# Designing a minibinder against an F5/8 type C domain-containing protein

How can a small protein grip a surface that mixes greasy side chains with charged and polar ones? This site on an F5/8 type C domain-containing protein poses that problem across strands, loops and short helices. A binder must cover nonpolar surface while replacing the hydrogen bonds that polar groups lose when water leaves.

Target sequence: MLRKQIIPASTRAGAAGERRPPDFKDVPAIATVLVTSESPEHPVDHLFDGQDGPGGTRWIASVDGAQELILAFDAPQTIREVRLESEEPHRSRTQVITLSLSRDGGNAYREILRQEFNFSSPGTTVQRETWSIPAEGATHLRLVIEPDKGGLACRATLTSLAIR

Starting binder, 66 residues: MKALKGRVMRELTAEEIEELLKEGKELKKLFESFIVYEYKGKYYIYNKLYNKAYEISEKVARALGV

This is the structural model for those sequences.
Amino acid sequence: MLRKQIIPASTRAGAAGERRPPDFKDVPAIATVLVTSESPEHPVDHLFDGQDGPGGTRWIASVDGAQELILAFDAPQTIREVRLESEEPHRSRTQVITLSLSRDGGNAYREILRQEFNFSSPGTTVQRETWSIPAEGATHLRLVIEPDKGGLACRATLTSLAIR
Amino acid sequence: MKALKGRVMRELTAEEIEELLKEGKELKKLFESFIVYEYKGKYYIYNKLYNKAYEISEKVARALGV
């Protein structure tokens, strides 16, 4: 069951230093994280450092076009919730993120969701989505990030990926 | 390419990649972009997007589902 959470900007805690609930997974400690590219000043580590919200630290791809991120868990995980955040302060674009899970060691993946993140600078520059994704025995999580649905030559970006 | 939990052991040269793709044993495809190889008792991950390859530890290879 997927649940979308929409948080009005006037009531969000993230503007004052967003924090994850304490039961979110410490992904770098429990998984191998692969990403197809990263800019030197915007490495994939930034997805997991807790620096979210407007101006949070980001992963930014080092090339234009679609990117893939893989989490390979050291042991099977029970997943309840996934949260994603992206920021685009300078342009209008629609980033598309597809999330898939494997329960069999990465041999077969089941697509869980496909989410469009619409940015319209200066109006909408940060988007956060939270989904309830009850899964047992997850061995791998995969993201495919298309930086723009319409084919604009640009870099994929993410501010955070949180899993509980 | 980054294996966040484990260190990237060593980046392969172009000649080493050519040899790996010709002589290495493909162990597993990870999505569209990554292939895990074994060659001469060591493990490697190949990134097709960039044509780059790296030596990885056995522990990392097993975590990737090999």

All structures here are modelled, and each change's effect is inferred from a computed interface score, not measured. Every candidate is compared with the parent sequence, the best so far, and its changes are dropped unless it wins. Residues belong to the binder unless marked as the target's.

## A3I/F31G/E32D

The starting binder has no reliable pose, so its contacts are unknown. What do three loop changes do?

Result: Computed binding goes up sharply, making this the parent sequence. Ile3 packs on target Leu34, while Asp32 bonds to target Glu68 through backbone and pairs with target Arg142. Gly31 makes only glancing contact. Added nonpolar contact and charge pairing may both help.

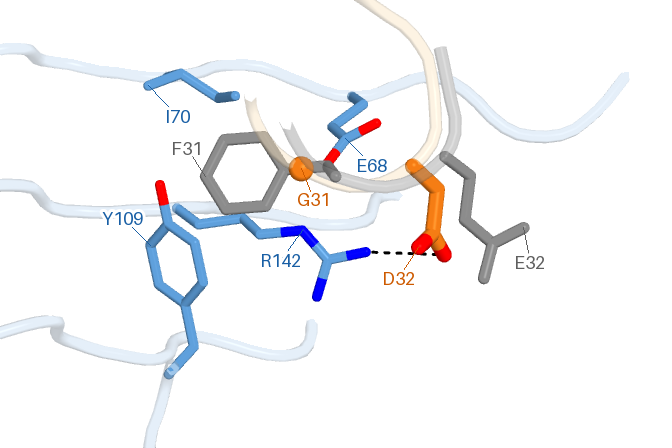
F31G and E32D near target Glu68, Ile70 and Arg142, with old side chains gray, new ones orange and target residues blue. Each close-up shows one of several predicted models, with close polar atoms joined by dashes; the text follows the consensus of the predictions, so the two can differ.

## K2Q/S33F

Lys2 forms salt bridges with target Glu38 and Asp45, and Ser33 hydrogen-bonds to target Glu68. How do glutamine and phenylalanine compare?

Result: This is a far poorer predicted binder. Gln2 loses both bridges and a backbone bond to target Val35. Phe33 keeps just one bond to Glu68, probably because it lacks a hydroxyl.

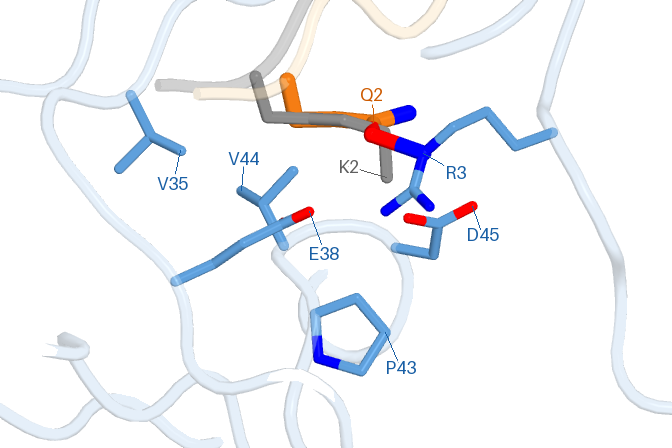
K2Q near target Val35, Glu38 and Asp45.

## M1E/F34I/A63V/L64A

Met1 bonds to target Thr36, and Ala63 grazes target Thr32. Phe34 and Leu64 both cover target Leu34. What follows when all four change?

Result: The changes are predicted to be severely damaging, and no dependable pose remains. Shrinking two side chains around Leu34 plausibly weakens the nonpolar core.

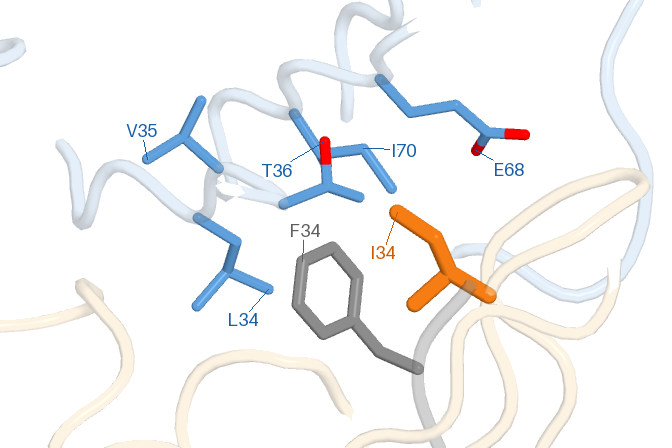
F34I near target Leu34, Thr36 and Ile70.

## D32Y/F34Y/L49Y/A63L

Asp32 pairs with target Arg142, Phe34 and Leu49 touch target Thr36, and Ala63 makes little contact. Do larger residues fit?

Result: The candidate is far inferior by the score. Tyr34 adds hydrogen bonds to the target backbone, but Tyr32 loses the salt bridge, Tyr49 loses contact and Asn47 releases Thr36. These losses apparently outweigh the gain.

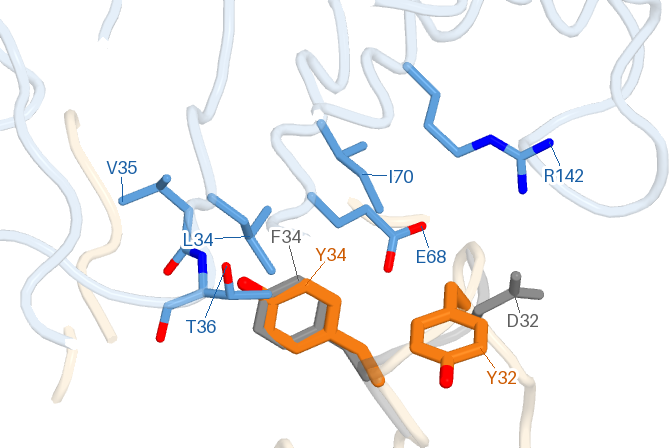
F34Y and D32Y near target Val35, Thr36 and Arg142.

## I3V/K5E

Ile3 rests on target Leu34, and Lys5 pairs with target Asp74. What do a shorter side chain and a reversed charge do?

Result: Computed binding goes down. Val3 only brushes Leu34, Glu5 loses the pairing, and Met1 and Lys2 lose backbone bonds. The binder's N-terminal loop seems to loosen.

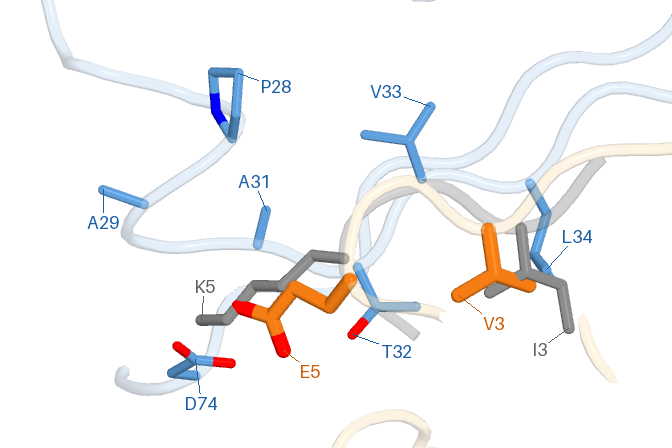
K5E and I3V near target Leu34 and Asp74.

## I3V/K5F/K28D/I45V

Ile3 and Ile45 pack on target Leu34, Lys5 reaches target Asp74, and Lys28 bonds to target Gly105 and Asn107. How do their replacements fare?

Result: Predicted binding falls steeply and the pose shifts. Neither valine packs firmly, Phe5 moves to target Ile6, and Asp28 loses both bonds, probably because carboxylate cannot donate them.

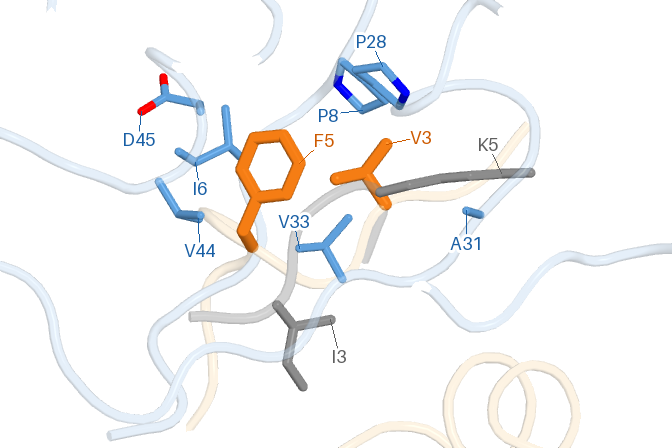
K5F and I3V near target Ile6 and Pro28, with the old binder overlaid on the new pose.

## I3V/L4Y/L49Q/L64A

Ile3 and Leu64 contact target Leu34, and Leu49 touches target Thr36. Leu4 nestles among target Pro28, Val33 and Val44. What happens when these aliphatic residues change?

Result: A poorer predicted binder emerges. Gln49 gains a bond to target Ala66, but Val3, Tyr4 and Ala64 hardly engage, suggesting that lost packing dominates.

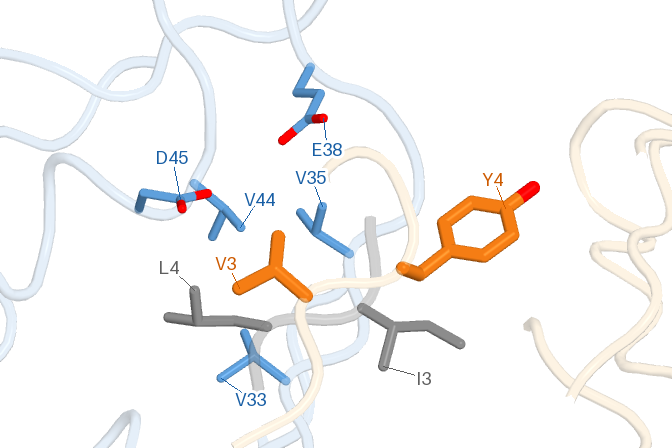
L4Y and I3V near target Val33 and Val44, with the old binder overlaid on the new pose.

## L4I/D32K/S33N/F34R

Leu4 and Phe34 pack on nonpolar target surface, while Asp32 and Ser33 bond to target Glu68. How does a more positive binder behave?

Result: Computed binding drops heavily, with no trustworthy pose. Lys32 may repel target Arg142, and Arg34 would bring charge onto a greasy patch.

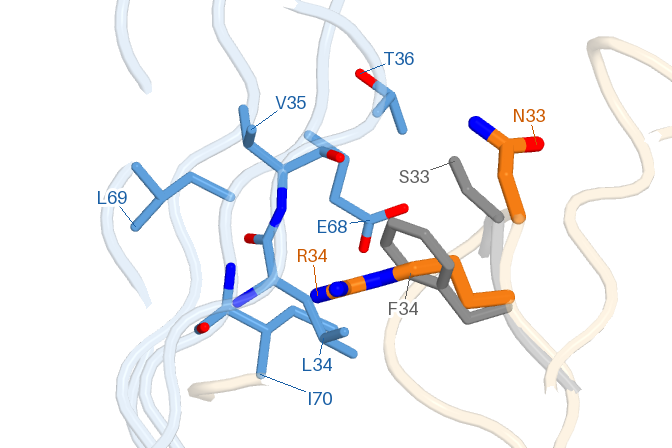
F34R and S33N near target Leu34, Glu68 and Ile70, with the variant overlaid on the earlier pose.

## L4N/S33Y/L64T

Leu4 touches target Val44, Ser33 bonds to target Glu68, and Leu64 covers target Leu34. Can these polar replacements serve?

Result: They are predicted to be damaging. Asn4 bonds to the backbone of target Pro28, Ala31 and Val33 but leaves Val44. Tyr33 loses a bond and Thr64 its packing. The new hydrogen bonds seem insufficient compensation.

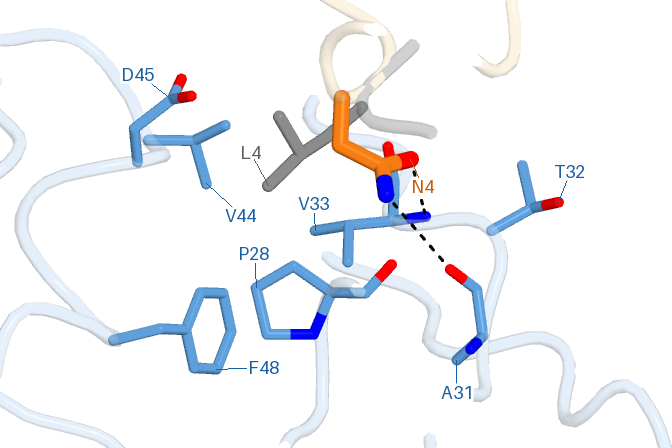
L4N near target Pro28, Ala31, Val33 and Val44.

## G6H/V60T

Neither Gly6, in a loop, nor Val60, in a helix, has steady target contact. Does changing them matter?

Result: The pair is predicted to be advantageous and enters the parent sequence. His6 packs on target Thr32, a plausible source of the gain, while Thr60 makes no steady contact. Lys5 loses its bridge to target Asp74, so that pairing appears dispensable.

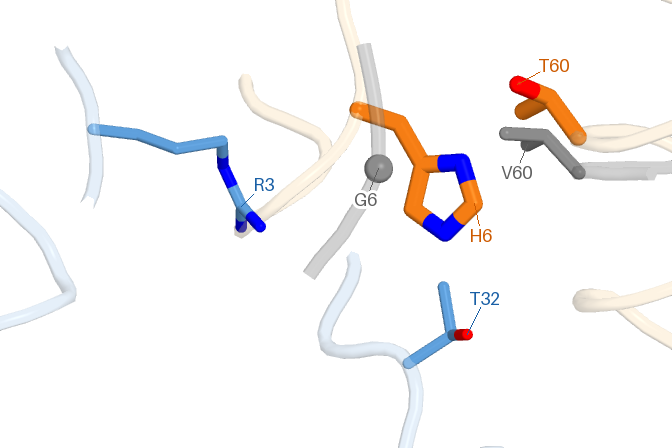
G6H and V60T, with target Arg3 and Thr32.

## H6T/S33K

His6 leans on target Thr32, and Ser33 bonds to target Glu68. What do threonine and lysine offer?

Result: Computed binding goes down sharply. Thr6 loses contact, and Lys33 forms no salt bridge despite the neighbouring acid. Serine's short reach may suit Glu68 better.

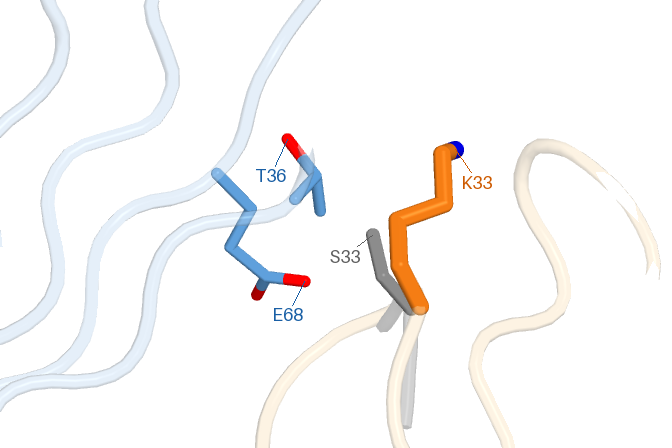
S33K near target Thr36 and Glu68.

## M1R/L4I/N47T

Met1 and Asn47 bond to the backbone of target Thr36, and Leu4 packs around target Val33. What comes of exchanging them?

Result: By the score, this is much inferior. The pose shifts, Arg1 pairs with target Asp26, and both Thr36 bonds disappear. Ile4 moves onto target Leu34, so its different branching may fit leucine's niche poorly.

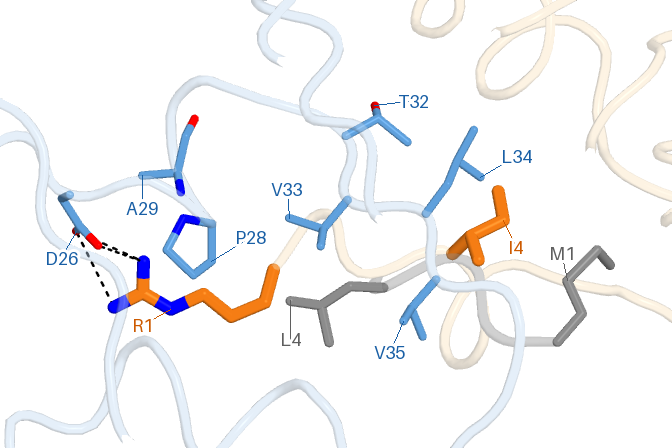
L4I and M1R near target Asp26, Val33 and Leu34.

## M1Q/I3F/L4Y/Y50K

Met1 and Ile3 touch target Leu34, Leu4 touches target Pro28 and Val44, and Tyr50 lies on target Thr36 and Val63. Does relocating aromatic bulk help?

Result: Predicted binding declines. Phe3 still covers Leu34, but Gln1 does not. Tyr4 and Lys50 bond to target Asp45 and Ser62, respectively, while surrendering packing that probably matters more.

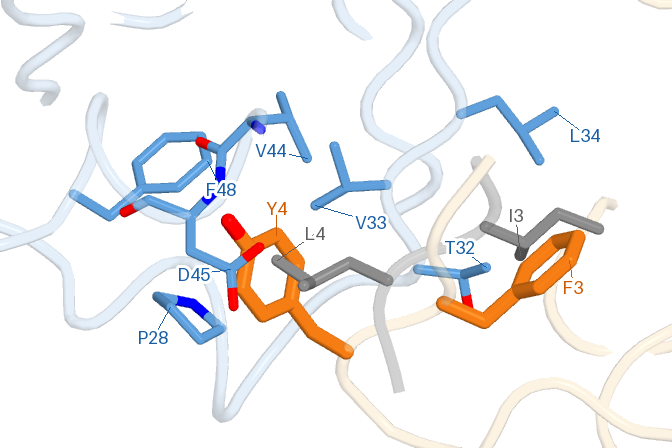
L4Y and I3F near target Leu34, Val44 and Asp45.

## K2P/I3A/H6G/G24A

Lys2, Ile3 and His6 contact target Val35, Leu34 and Thr32, respectively, while Gly24 has no steady partner. What does this set do?

Result: It gives a much poorer predicted binder with a shifted pose. Pro2 lacks a backbone NH, Ala3 leaves Leu34, and Gly6 loses contact, all of which likely unseats the N-terminal loop.

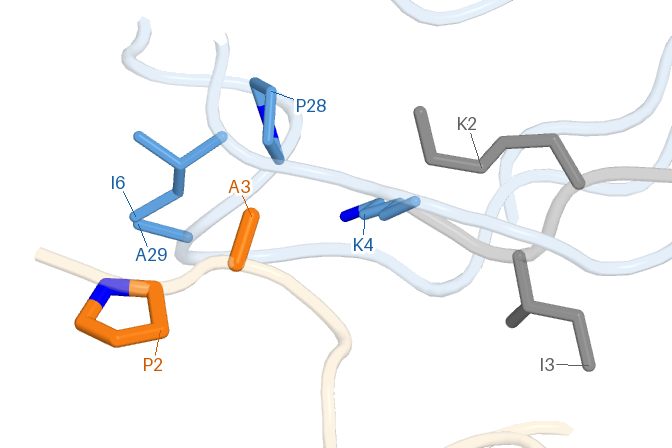
K2P and I3A near target Pro28 and Ala29, with the old binder overlaid on the new pose.

## I3E/L4P/L64Y

Ile3 and Leu64 flank target Leu34, and Leu4 pairs its backbone with target Val33. Is there room for an acid, a proline and a tyrosine?

Result: Heavy damage is predicted, and the binder shifts. Tyr64 still packs, but Glu3 and Pro4 disengage. Charge beside Leu34 and proline's missing NH are likely causes.

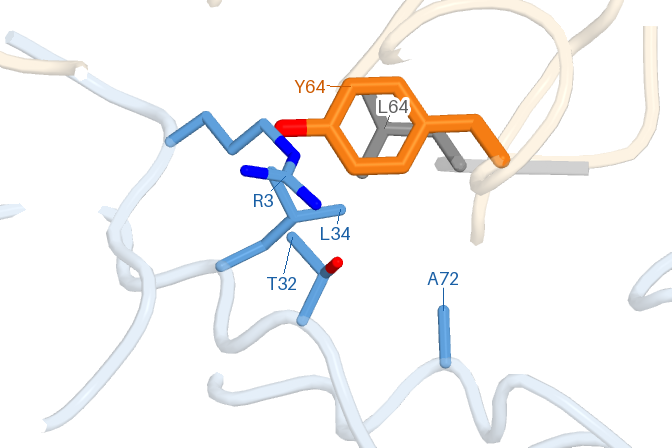
L64Y near target Thr32, Leu34 and Ala72.

## H6D/L30Y/L64H

His6 and Leu64 pack on target Thr32, while Leu30 skims target Leu34 and Ile70. How do more polar residues perform?

Result: Computed binding plunges and the pose moves. Tyr30 packs on Leu34, but Asp6 loses contact and His64 barely engages. Tyrosine's bulk may displace its neighbours.

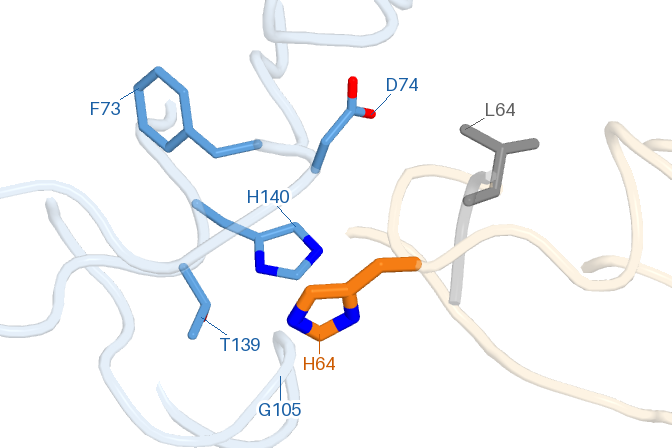
L64H near target Asp74 and His140, with the old binder overlaid on the new pose.

## M1Y/K2Y/Y50H

Met1 and Lys2 pair with the backbone of target Thr36 and Val35, and Tyr50 bonds to target Gln67. What do new rings contribute?

Result: The candidate scores as far inferior. All three rings pack, yet those bonds vanish, along with Leu4's bond to target Val33. Packing alone seems unable to replace backbone pairing.

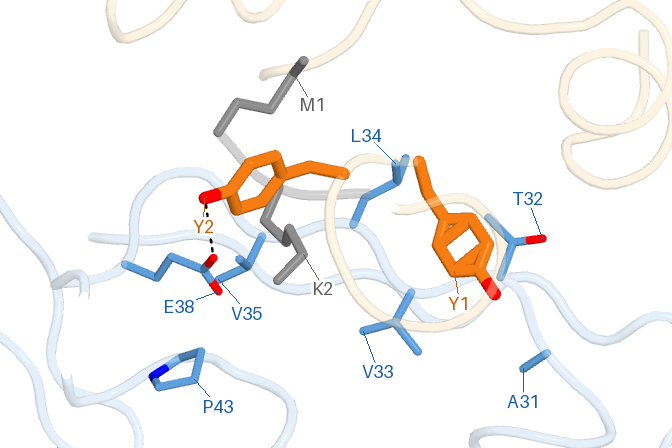
K2Y and M1Y near target Leu34, Val35 and Glu38.

## K2S/K29L/L30V/A63S

Lys2 bridges to target Glu38 and Asp45. Lys29, Leu30 and Ala63 only graze target Gly106, Leu34 and Thr32, respectively. What do these four changes bring?

Result: A better predicted binder takes over as the parent sequence. Ser2 keeps the backbone bond to target Val35 without the bridges, and Leu29 still hardly touches. Val30 packs on Leu34 and target Ile70, while Ser63 bonds to target Thr32, Ala72 and Asp74. These closer fits may explain the gain.

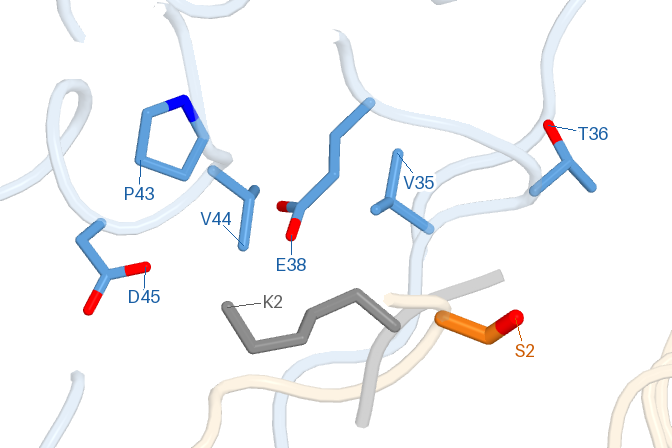
K2S near target Val35, Glu38 and Asp45.

## S2K/V30L

Ser2 bonds to target Val35, and Val30 packs on target Leu34 and Ile70. What does restoring their predecessors do?

Result: Computed binding goes down. Lys2 regains its salt bridges, but Leu30 makes only light contact. Valine's fit may count for more than those charges, although the two changes are not separated.

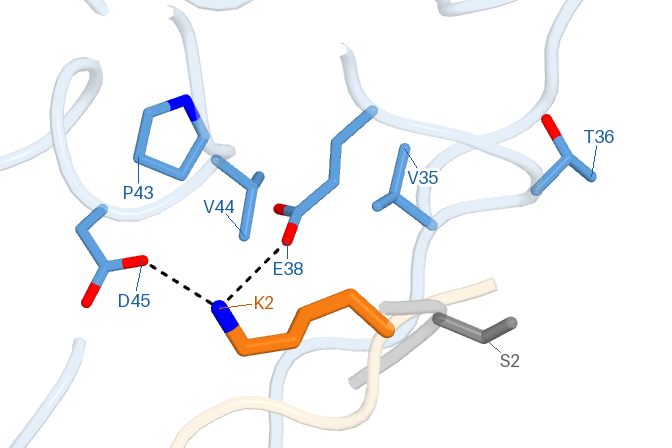
S2K near target Val35, Glu38 and Asp45.

## What this target wants

The best design carries A3I/F31G/E32D, G6H/V60T and K2S/K29L/L30V/A63S. It has a confidently modelled interface and is a far better predicted binder than the start.

Final sequence: MSILKHRVMRELTAEEIEELLKEGKELKLVGDSFIVYEYKGKYYIYNKLYNKAYEISEKTARSLGV

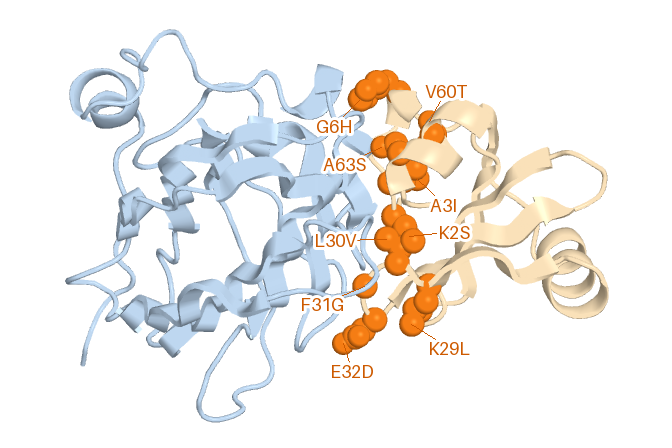
The final complex, with the target pale blue, the binder pale orange and side chains that differ from the start as orange spheres.

Because changes come in groups, individual preferences remain inferences. The predictions favor a nonpolar cluster of Ile3, Val30, Phe34, Ile45 and Leu64 around target Leu34. They also favor Leu4 against target Pro28, Val33 and Val44, with binder positions 2 and 4 pairing along the target's backbone.

Around this core, they favor compact polar residues: Asp32 for target Arg142, Ser33 for target Glu68, Asn47 for target Thr36, and Ser63 for target Thr32 and Asp74. The rings of His6 and Tyr50 add packing, while Arg7 and Lys28 donate hydrogen bonds.

They disfavor proline in the N-terminal loop, bulk at position 33, smaller or charged residues at positions 3 and 34, and trading snug packing for extra hydrogen bonds or salt bridges.